The target is the addiction module toxin RelE from the Parcubacteria group.

Target sequence: MAYSIRPLVSFERTLRKLDKQIARRVIEKLEALAENPGIIGSSMANLPKDLSGLHKVRVGDLRVFFWVDHRKEEIVPYVVDRRDIMYKNLYRGK

Starting nanobody, numbered sequentially along the chain: EVQLVESGGGVVQPGGSLRLSCAASGFTFIFSIMAWYRQAAGIERELIASIEIGGSTDYVDSVKGRFTISRDNSENTMYLQMNSLRAEDTGLYYCAREPIPPDGVAYWGQGTLVTVSS

Backbone model:
Amino acid sequence: MAYSIRPLVSFERTLRKLDKQIARRVIEKLEALAENPGIIGSSMANLPKDLSGLHKVRVGDLRVFFWVDHRKEEIVPYVVDRRDIMYKNLYRGK
Amino acid sequence: EVQLVESGGGVVQPGGSLRLSCAASGFTFIFSIMAWYRQAAGIERELIASIEIGGSTDYVDSVKGRFTISRDNSENTMYLQMNSLRAEDTGLYYCAREPIPPDGVAYWGQGTLVTVSS
């Protein structure tokens, strides 16, 4: 069954900063995952506990960070970001 | 454990200023959306300002132009600069981390009291 997409406010804000064509590609990627949730791979390894279960996918030079709630059959996008800034911040303080 | 500790509240005359601080620990502060809420006696808690991961801010109309939310990610601390205070700003001010899916729980501090009176 297809999942729904329930974006957090933070995702909408980061999406709005992108040019229109790139934002559309991000949405299309998420819609493809929602239509076929079995292709969603494992969550990111070695995350801080409060971010447990966070996934990422690449869209061009961007990374889309999201959770998957299998009980509610939802994809929950959190932020879209350039890799090196947000990725480094996730592991800062280790 | 998640901890949020507000400070900086007090008694101030109308037109005065206060700066609130929120010391955060037990979660990934730099990757969290943070907010200030306030609660006047007999009224539900209301969101007044928020600051997202990238530093963008949002305010309710009643405080826009008078209050400034900011964050210092190196110190895991959020601030609320409150200028041109009014009697209706009196209340208990809460620091909050907005909920995210792993536990889905909003986290709140104990609050710091702001009293604006002549």
């Amino acid at each position: 069954m297809a999942y729904s997409i329930r974006p957090l406010v933070s995702f909408e804000r980061t999406l709005r900063k992108l040019d229109k064509q790139i934002a559309r590609r991000v949405i299309e990627k998420l819609e493809a995952l929602a239509e076929n949730p079995g292709i969603i791979g494992s969550s990111m390894a070695n995350l801080p506990k409060d971010l447990s279960g966070l996934h990422k996918v690449r869209v061009g030079d961007l990374r889309v960070f999201f959770w998957v709630d299998h009980r509610k059959e939802e994809i929950v996008p959190y932020v879209v970001d350039r890799r090196d800034i947000m990725y480094k911040n996730l592991y800062r303080g280790k | 454990e998640v901890q949020l500790v507000e400070s900086g509240g007090g008694v101030v005359q109308p037109g005065g200023s206060l700066r609130l601080s929120c010391a955060a620990s037990g979660f990934t502060f730099i990757f969290s959306i943070m907010a200030w809420y306030r609660q006047a006696a007999g009224i539900e808690r209301e969101l007044i300002a928020s600051i997202e991961i990238g530093g963008s801010t949002d305010y309710v109309d009643s405080v826009k132009g008078r209050f400034t939310i900011s964050r210092d990610n190196s110190e895991n601390t959020m601030y609320l600069q409150m200028n041109s205070l009014r009697a209706e700003d009196t209340g208990l001010y809460y620091c909050a981390r907005e909920p995210i899916p792993p536990d889905g729980v909003a986290y709140w501090g104990q609050g710091t009291l702001v009293t604006v009176s002549s």

All structures and binding effects here are computed rather than measured.

The first design makes the substitution Asp103Gly in the binder's CDR3, where the aspartate has no steady contact with the target. Predicted affinity decreases sharply, and no reliable bound structure emerges. Contacts do not explain this, though glycine may loosen the loop. The starting nanobody remains the running best.

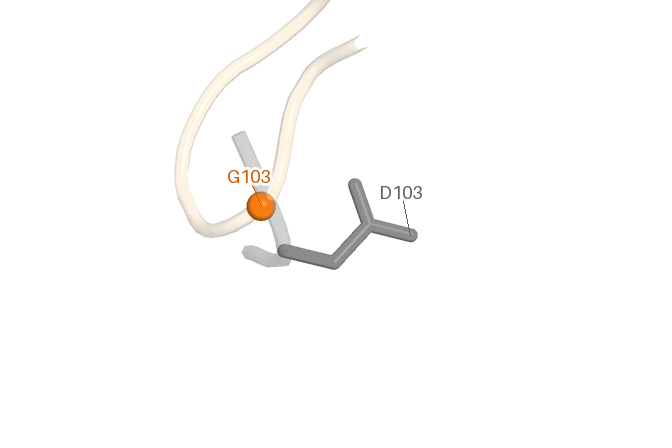
Asp103Gly, with the old side chain gray and the new orange; target residues, blue in close-ups, are too distant to appear here. The close-ups each come from a single predicted structure, whose polar contacts are dashed; the discussion ignores those that don't recur across predictions.

Phe27Leu and Phe31Arg both alter CDR1. Phe27 rests against target Asp50, while Phe31 sits among target Leu51, Tyr78, Met86 and Leu90 and makes a backbone hydrogen bond to Tyr78. Computed binding goes far down, leaving the binder's placement uncertain. A charged arginine probably suits that hydrophobic patch poorly, although Leu27 may contribute.

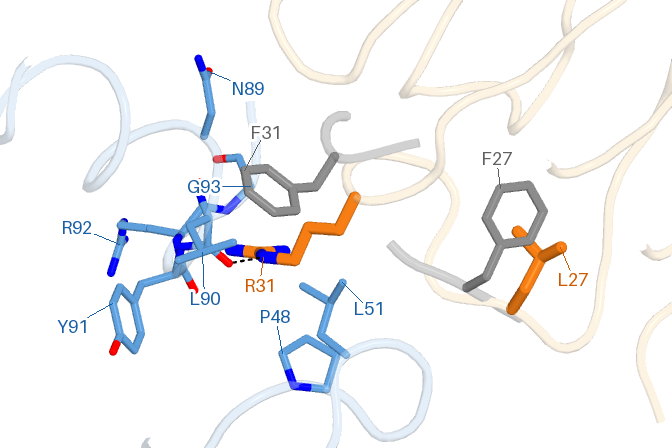
Phe31Arg and Phe27Leu near target Pro48, Leu51, Asn89 and Leu90.

Next, Ile30Val shortens a CDR1 side chain lying against target Asn89, and Arg97Gln neutralizes a CDR3 residue that grazes target Asp50. The result is a large decrease in predicted affinity. Without a dependable structure, the effects of lost bulk and lost charge remain unclear.

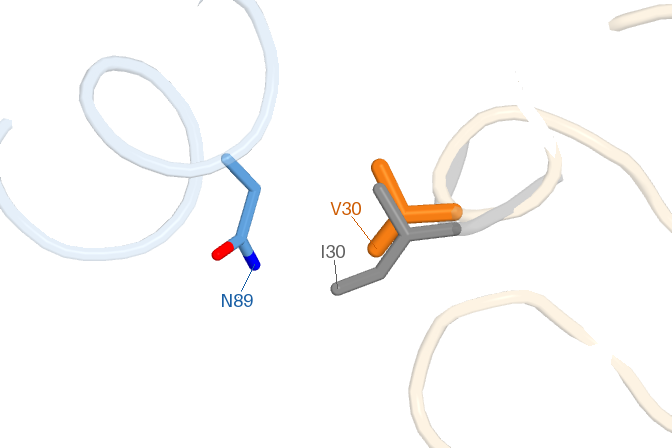
Ile30Val laid onto the earlier design's pose, beside target Asn89.

Thr28His comes with Pro102Tyr. Binder Thr28 hydrogen-bonds to target Asp50 through both backbone and side chain and touches Leu51; binder Pro102 meets target Leu51 and Trp67. Computed binding goes down. The new contacts are unresolved, but either larger ring could crowd this surface.

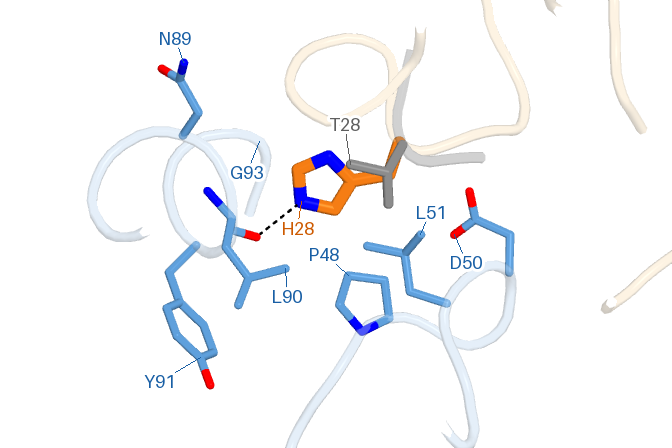
Thr28His with target Pro48, Asp50 and Leu51.

Ile30Asp and Ile33Val replace CDR1 isoleucines, the first against target Asn89, the second against target Ser10 and Tyr78. Predicted affinity increases, and this becomes the running best. Asp30 keeps its contact and adds a salt bridge to target Arg92; Val33 keeps its neighbors and adds a backbone hydrogen bond to Tyr78. Binder Phe31 also reaches target Asn89, while CDR3 loses some packing. CDR1 may be seated better, through either substitution or both.

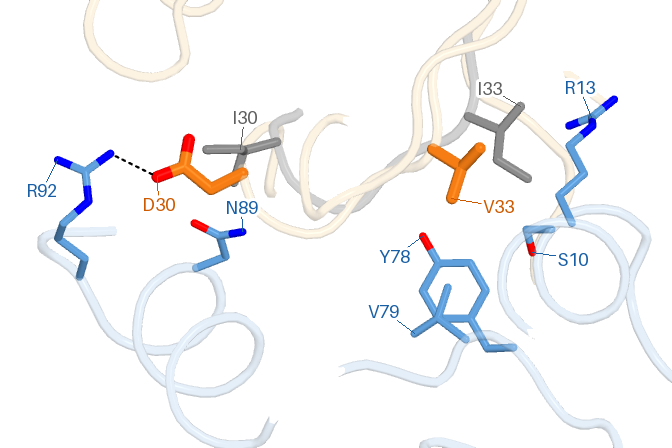
Ile33Val and Ile30Asp with target Ser10, Tyr78, Asn89 and Arg92.

On that background come Phe31Asp and Gly54Gln. Phe31 now lies in a target patch that includes Leu54 and Phe65, and Gly54 in CDR2 skims target Asp81, Ile85 and Asn89. Computed binding goes down steeply, with no trustworthy pose. Burying a carboxylate in place of an aromatic ring is a likely cost, though the glutamine may also lack room.

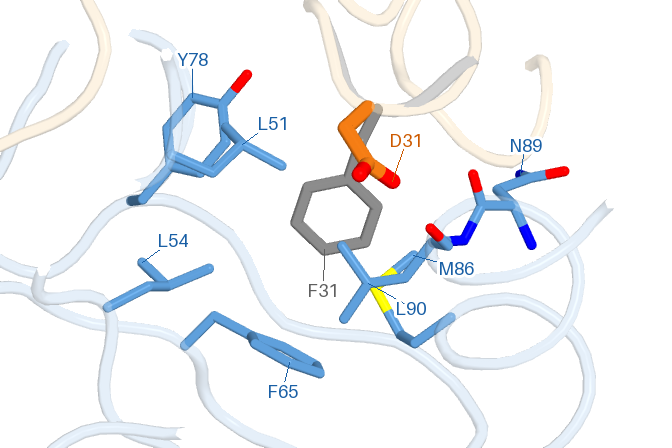
Phe31Asp laid onto the earlier pose, among target Leu51, Leu54, Phe65 and Tyr78.

Thr28Asn changes the residue bonded to target Asp50, while Asp58Ser changes a CDR2 residue at the fringe of target Arg13 and Arg16. Predicted affinity decreases greatly. Asn28 keeps the backbone bond to Asp50 and reaches target Pro48 and the Leu90 backbone, but loses the side-chain bond to Asp50 and the Leu51 contact. Those losses may matter, and a new salt bridge from binder Arg97 to Asp50 does not rescue the pair.

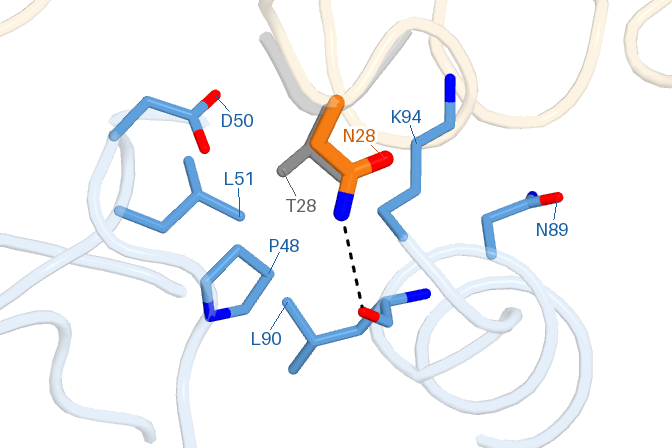
Thr28Asn near target Pro48, Asp50, Leu51 and Leu90.

Phe31Tyr adds a hydroxyl to the ring in the hydrophobic patch, and Ile100Val trims a CDR3 side chain resting on target Trp67 and Tyr78. Computed binding goes far down, and the complex cannot be modelled with confidence. Even conservative substitutions can be costly, here perhaps through a buried hydroxyl or looser packing.

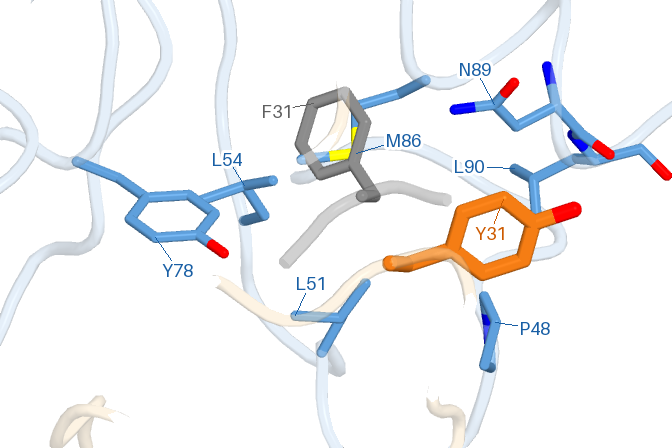
Phe31Tyr among target Leu51, Leu54, Tyr78 and Met86.

Val33Ala and Glu52Asp each shorten a side chain. Val33 touches target Ser10 and Tyr78, and Glu52 in CDR2 touches target Thr14. Computed binding goes up, so both join the running best. Ala33 gives up its packing but retains the backbone bond to Tyr78, and Asp52 still meets Thr14. These contacts offer no clear reason for the gain.

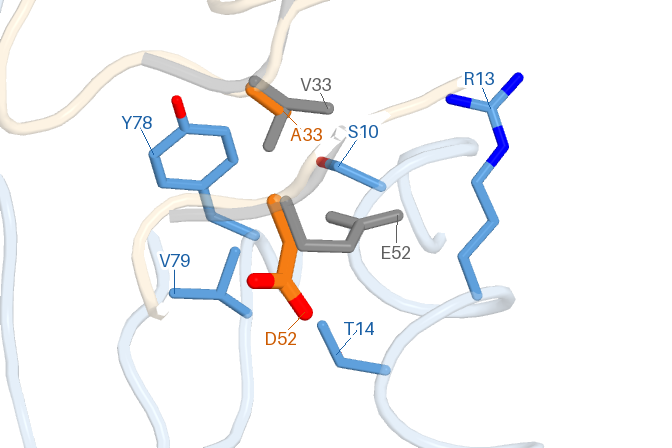
Val33Ala and Glu52Asp with target Ser10, Thr14 and Tyr78.

The next design combines Phe31Gln, in the hydrophobic patch, with Asp52Trp, beside target Thr14. A large decrease in predicted affinity follows, with no convincing bound arrangement. Glutamine may be too polar to replace the ring, tryptophan too bulky for its site, or both.

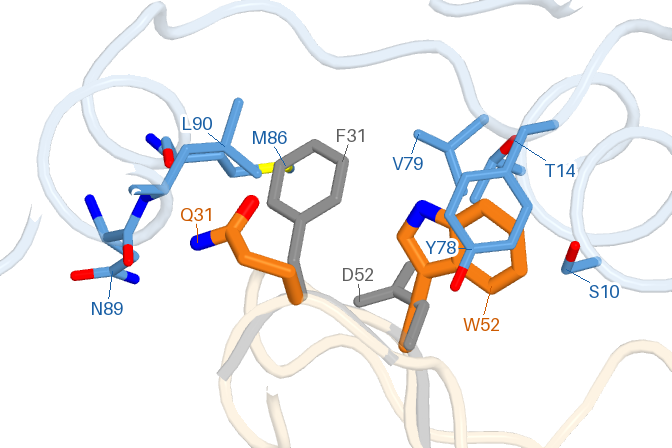
Phe31Gln and Asp52Trp laid onto the earlier pose, near target Thr14, Tyr78 and Met86.

Pro101Gly removes a CDR3 ring that leans on target Trp67 and Val76. Predicted affinity increases, giving a new running best. Glycine itself only brushes the target, but binder Pro99 now meets target Val9, and binder Asp58 and Arg97 form salt bridges to target Lys17 and Asp50, respectively. Binder Ile53 loses its packing against target Tyr78. A freer loop plausibly lets other residues settle better.

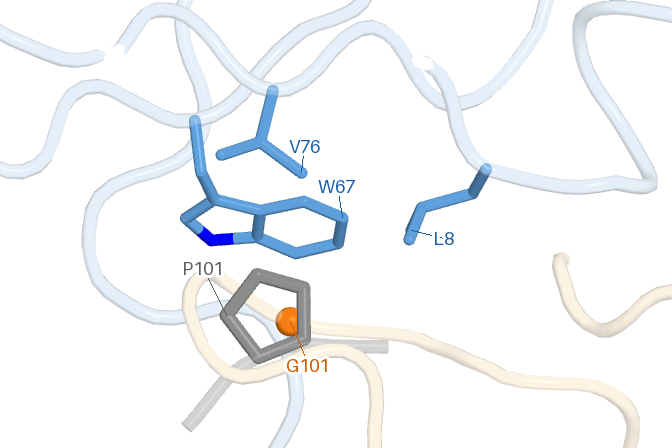
Pro101Gly beside target Leu8, Trp67 and Val76.

Asp58Arg reverses the charge of the residue paired with target Lys17. Computed binding is essentially unchanged, and the running best keeps aspartate. Arg58 lies against target Arg13, close to the like charge of Arg16, suggesting that the salt bridge is dispensable or that new packing offsets its loss.

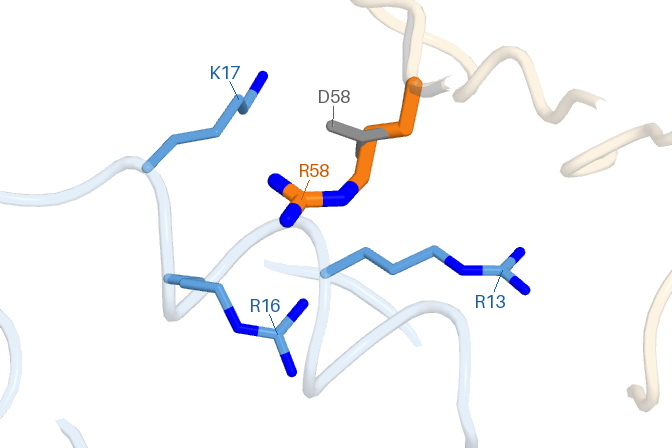
Asp58Arg with target Arg13, Arg16 and Lys17.

Phe27Lys and Gly104Tyr alter residues with only glancing contacts, to target Asp50 and to target Arg6 and Leu8, respectively. Predicted affinity decreases sharply, and the pose becomes uncertain. The old contacts explain little; either residue may help shape its loop.

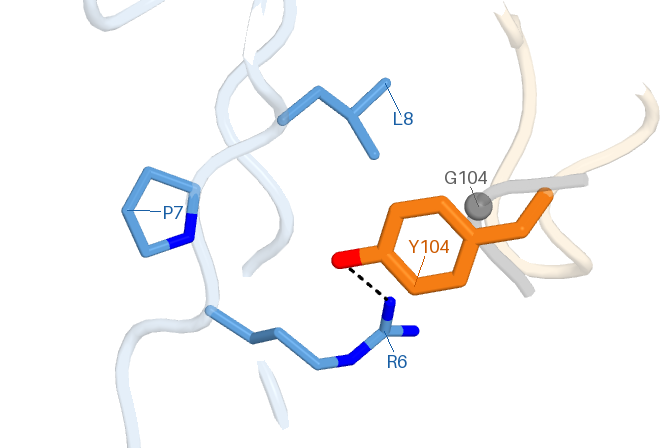
Gly104Tyr near target Arg6, Pro7 and Leu8.

Within CDR3, Arg97Pro replaces the salt-bridge partner of target Asp50, and Pro102Gln replaces a residue that touches target Trp67 and makes a backbone hydrogen bond to Arg6. Computed binding goes down a long way, with no reliable structure to inspect. Lost charge pairing or an altered loop backbone could be responsible.

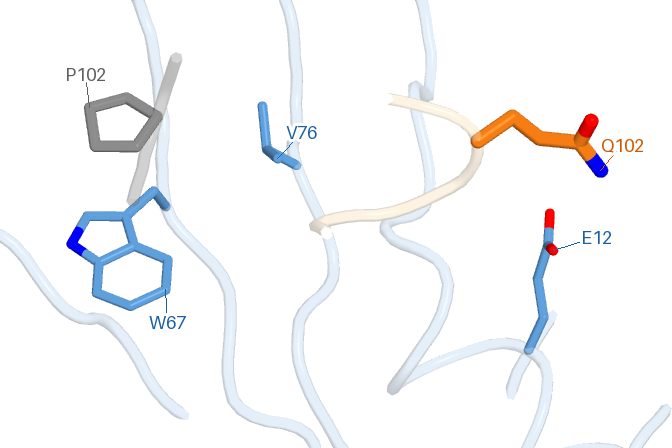
Pro102Gln laid onto the earlier pose, with target Glu12, Trp67 and Val76.

Asp30Trp is paired with Ser32Ala. Asp30 engages target Asn89 and Arg92, whereas Ser32 scarcely reaches target Tyr78. Predicted affinity holds about level, and neither is carried forward. Trp30 spreads over target Met86, Asn89 and Leu90, while binder Phe31 and Ile53 lose packing on that same stretch. The design appears to trade one set of contacts for another.

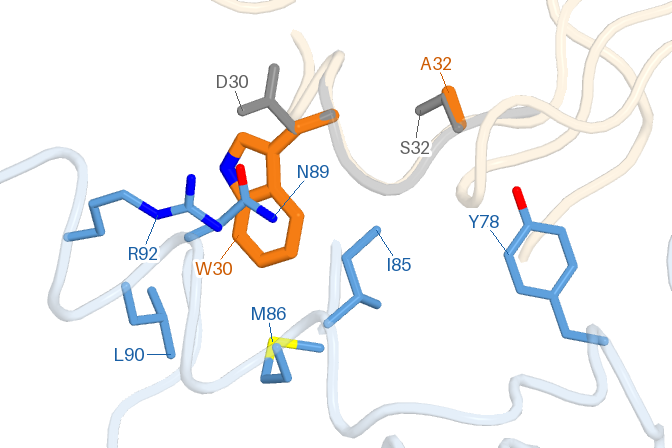
Asp30Trp and Ser32Ala with target Tyr78, Met86, Asn89 and Leu90.

Gly101Glu and Pro102Ile change adjacent residues by target Trp67, which the glycine grazes and the proline presses against. Computed binding goes down steeply. Both new side chains touch Trp67, and Ile102 also reaches target Asp69. However, binder Arg97 and Asp103 lose their salt bridges to target Asp50 and Lys72, and binder Pro99 leaves target Val9. The added bulk may displace the loop.

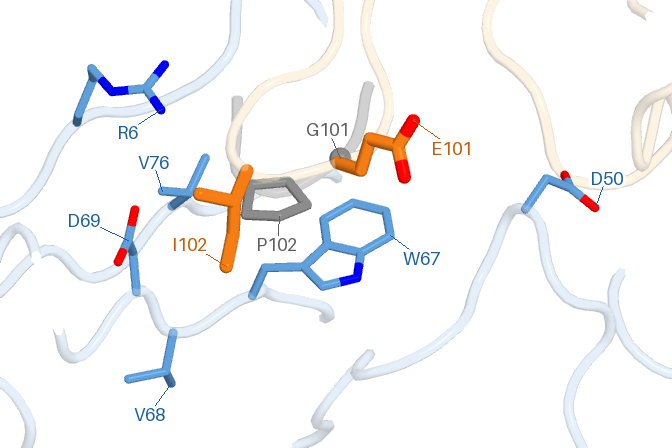
Pro102Ile and Gly101Glu near target Arg6, Trp67 and Asp69.

Ile100Gly removes the side chain lying on target Trp67 and Tyr78. Predicted affinity decreases. Glycine hardly reaches either ring, and binder Ala33, Arg97 and Pro99 lose their hydrogen bond, salt bridge and packing, respectively, although binder Ile53 gains contacts. Isoleucine probably both covers the aromatic surface and steadies its surroundings.

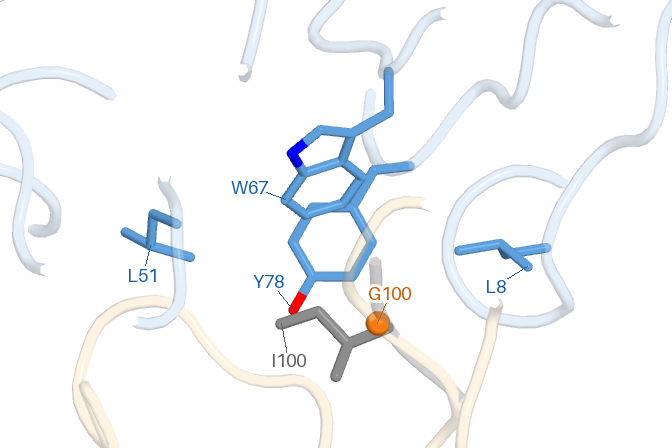
Ile100Gly with target Leu8, Leu51, Trp67 and Tyr78.

Asp30Ser neutralizes the residue that contacts target Asn89 and forms a salt bridge with Arg92. Computed binding stays about the same, so the running best stands. Serine hydrogen-bonds to the Asn89 backbone and touches both target residues, suggesting that a negative charge is not required here.

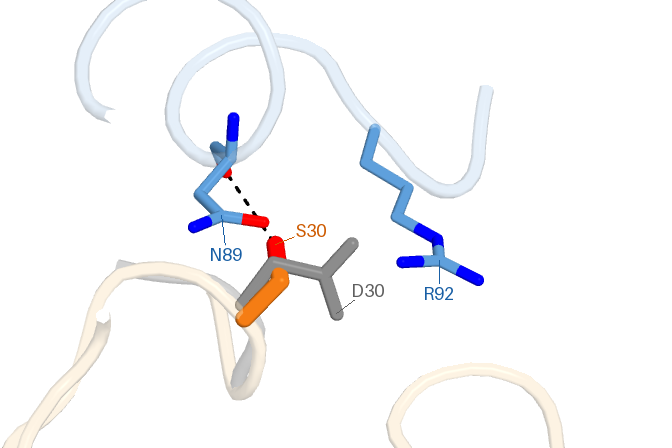
Asp30Ser beside target Asn89 and Arg92.

The best design overall carries Ile30Asp, Ile33Ala, Glu52Asp and Pro101Gly. Its predicted affinity is far higher than that of the start, and its interface is modelled with confidence.

Final sequence: EVQLVESGGGVVQPGGSLRLSCAASGFTFDFSAMAWYRQAAGIERELIASIDIGGSTDYVDSVKGRFTISRDNSENTMYLQMNSLRAEDTGLYYCAREPIGPDGVAYWGQGTLVTVSS

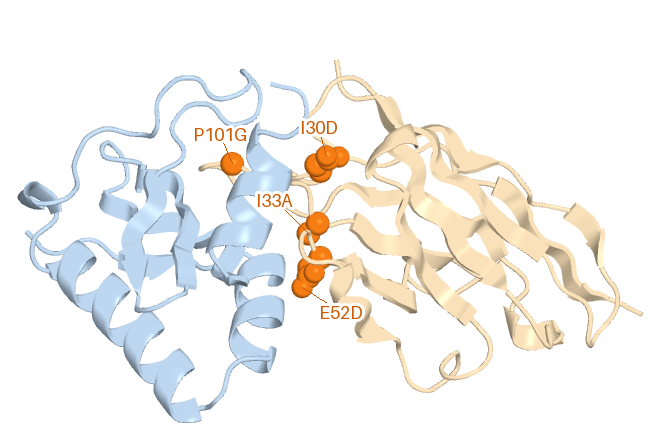
The final complex, with the target pale blue, the binder pale orange and side chains that differ from the start as orange spheres.

For this target, the predictions favor a hydrophobic center with polar contacts around it. Binder Phe31 occupies the patch formed by target Leu51, Leu54, Phe65, Tyr78, Val79, Met86 and Leu90, and binder Ile100 covers target Trp67 and Tyr78. Around them, binder Thr28 and Arg97 engage target Asp50, and binder Glu98 and Asp103 pair with target Arg13 and Lys72. Single substitutions support keeping Ile100, Gly101 and Asp103. The evidence for Phe31, Thr28, Arg97, Pro102 and short side chains at 33 and 52 comes from paired substitutions and is less direct.

Binder positions 30 and 58 are more forgiving, with tryptophan or serine tolerated at the former and arginine at the latter. The predictions argue against polar or charged replacements for Phe31, glycine at 100 or 103, and enlarging 101 and 102 together.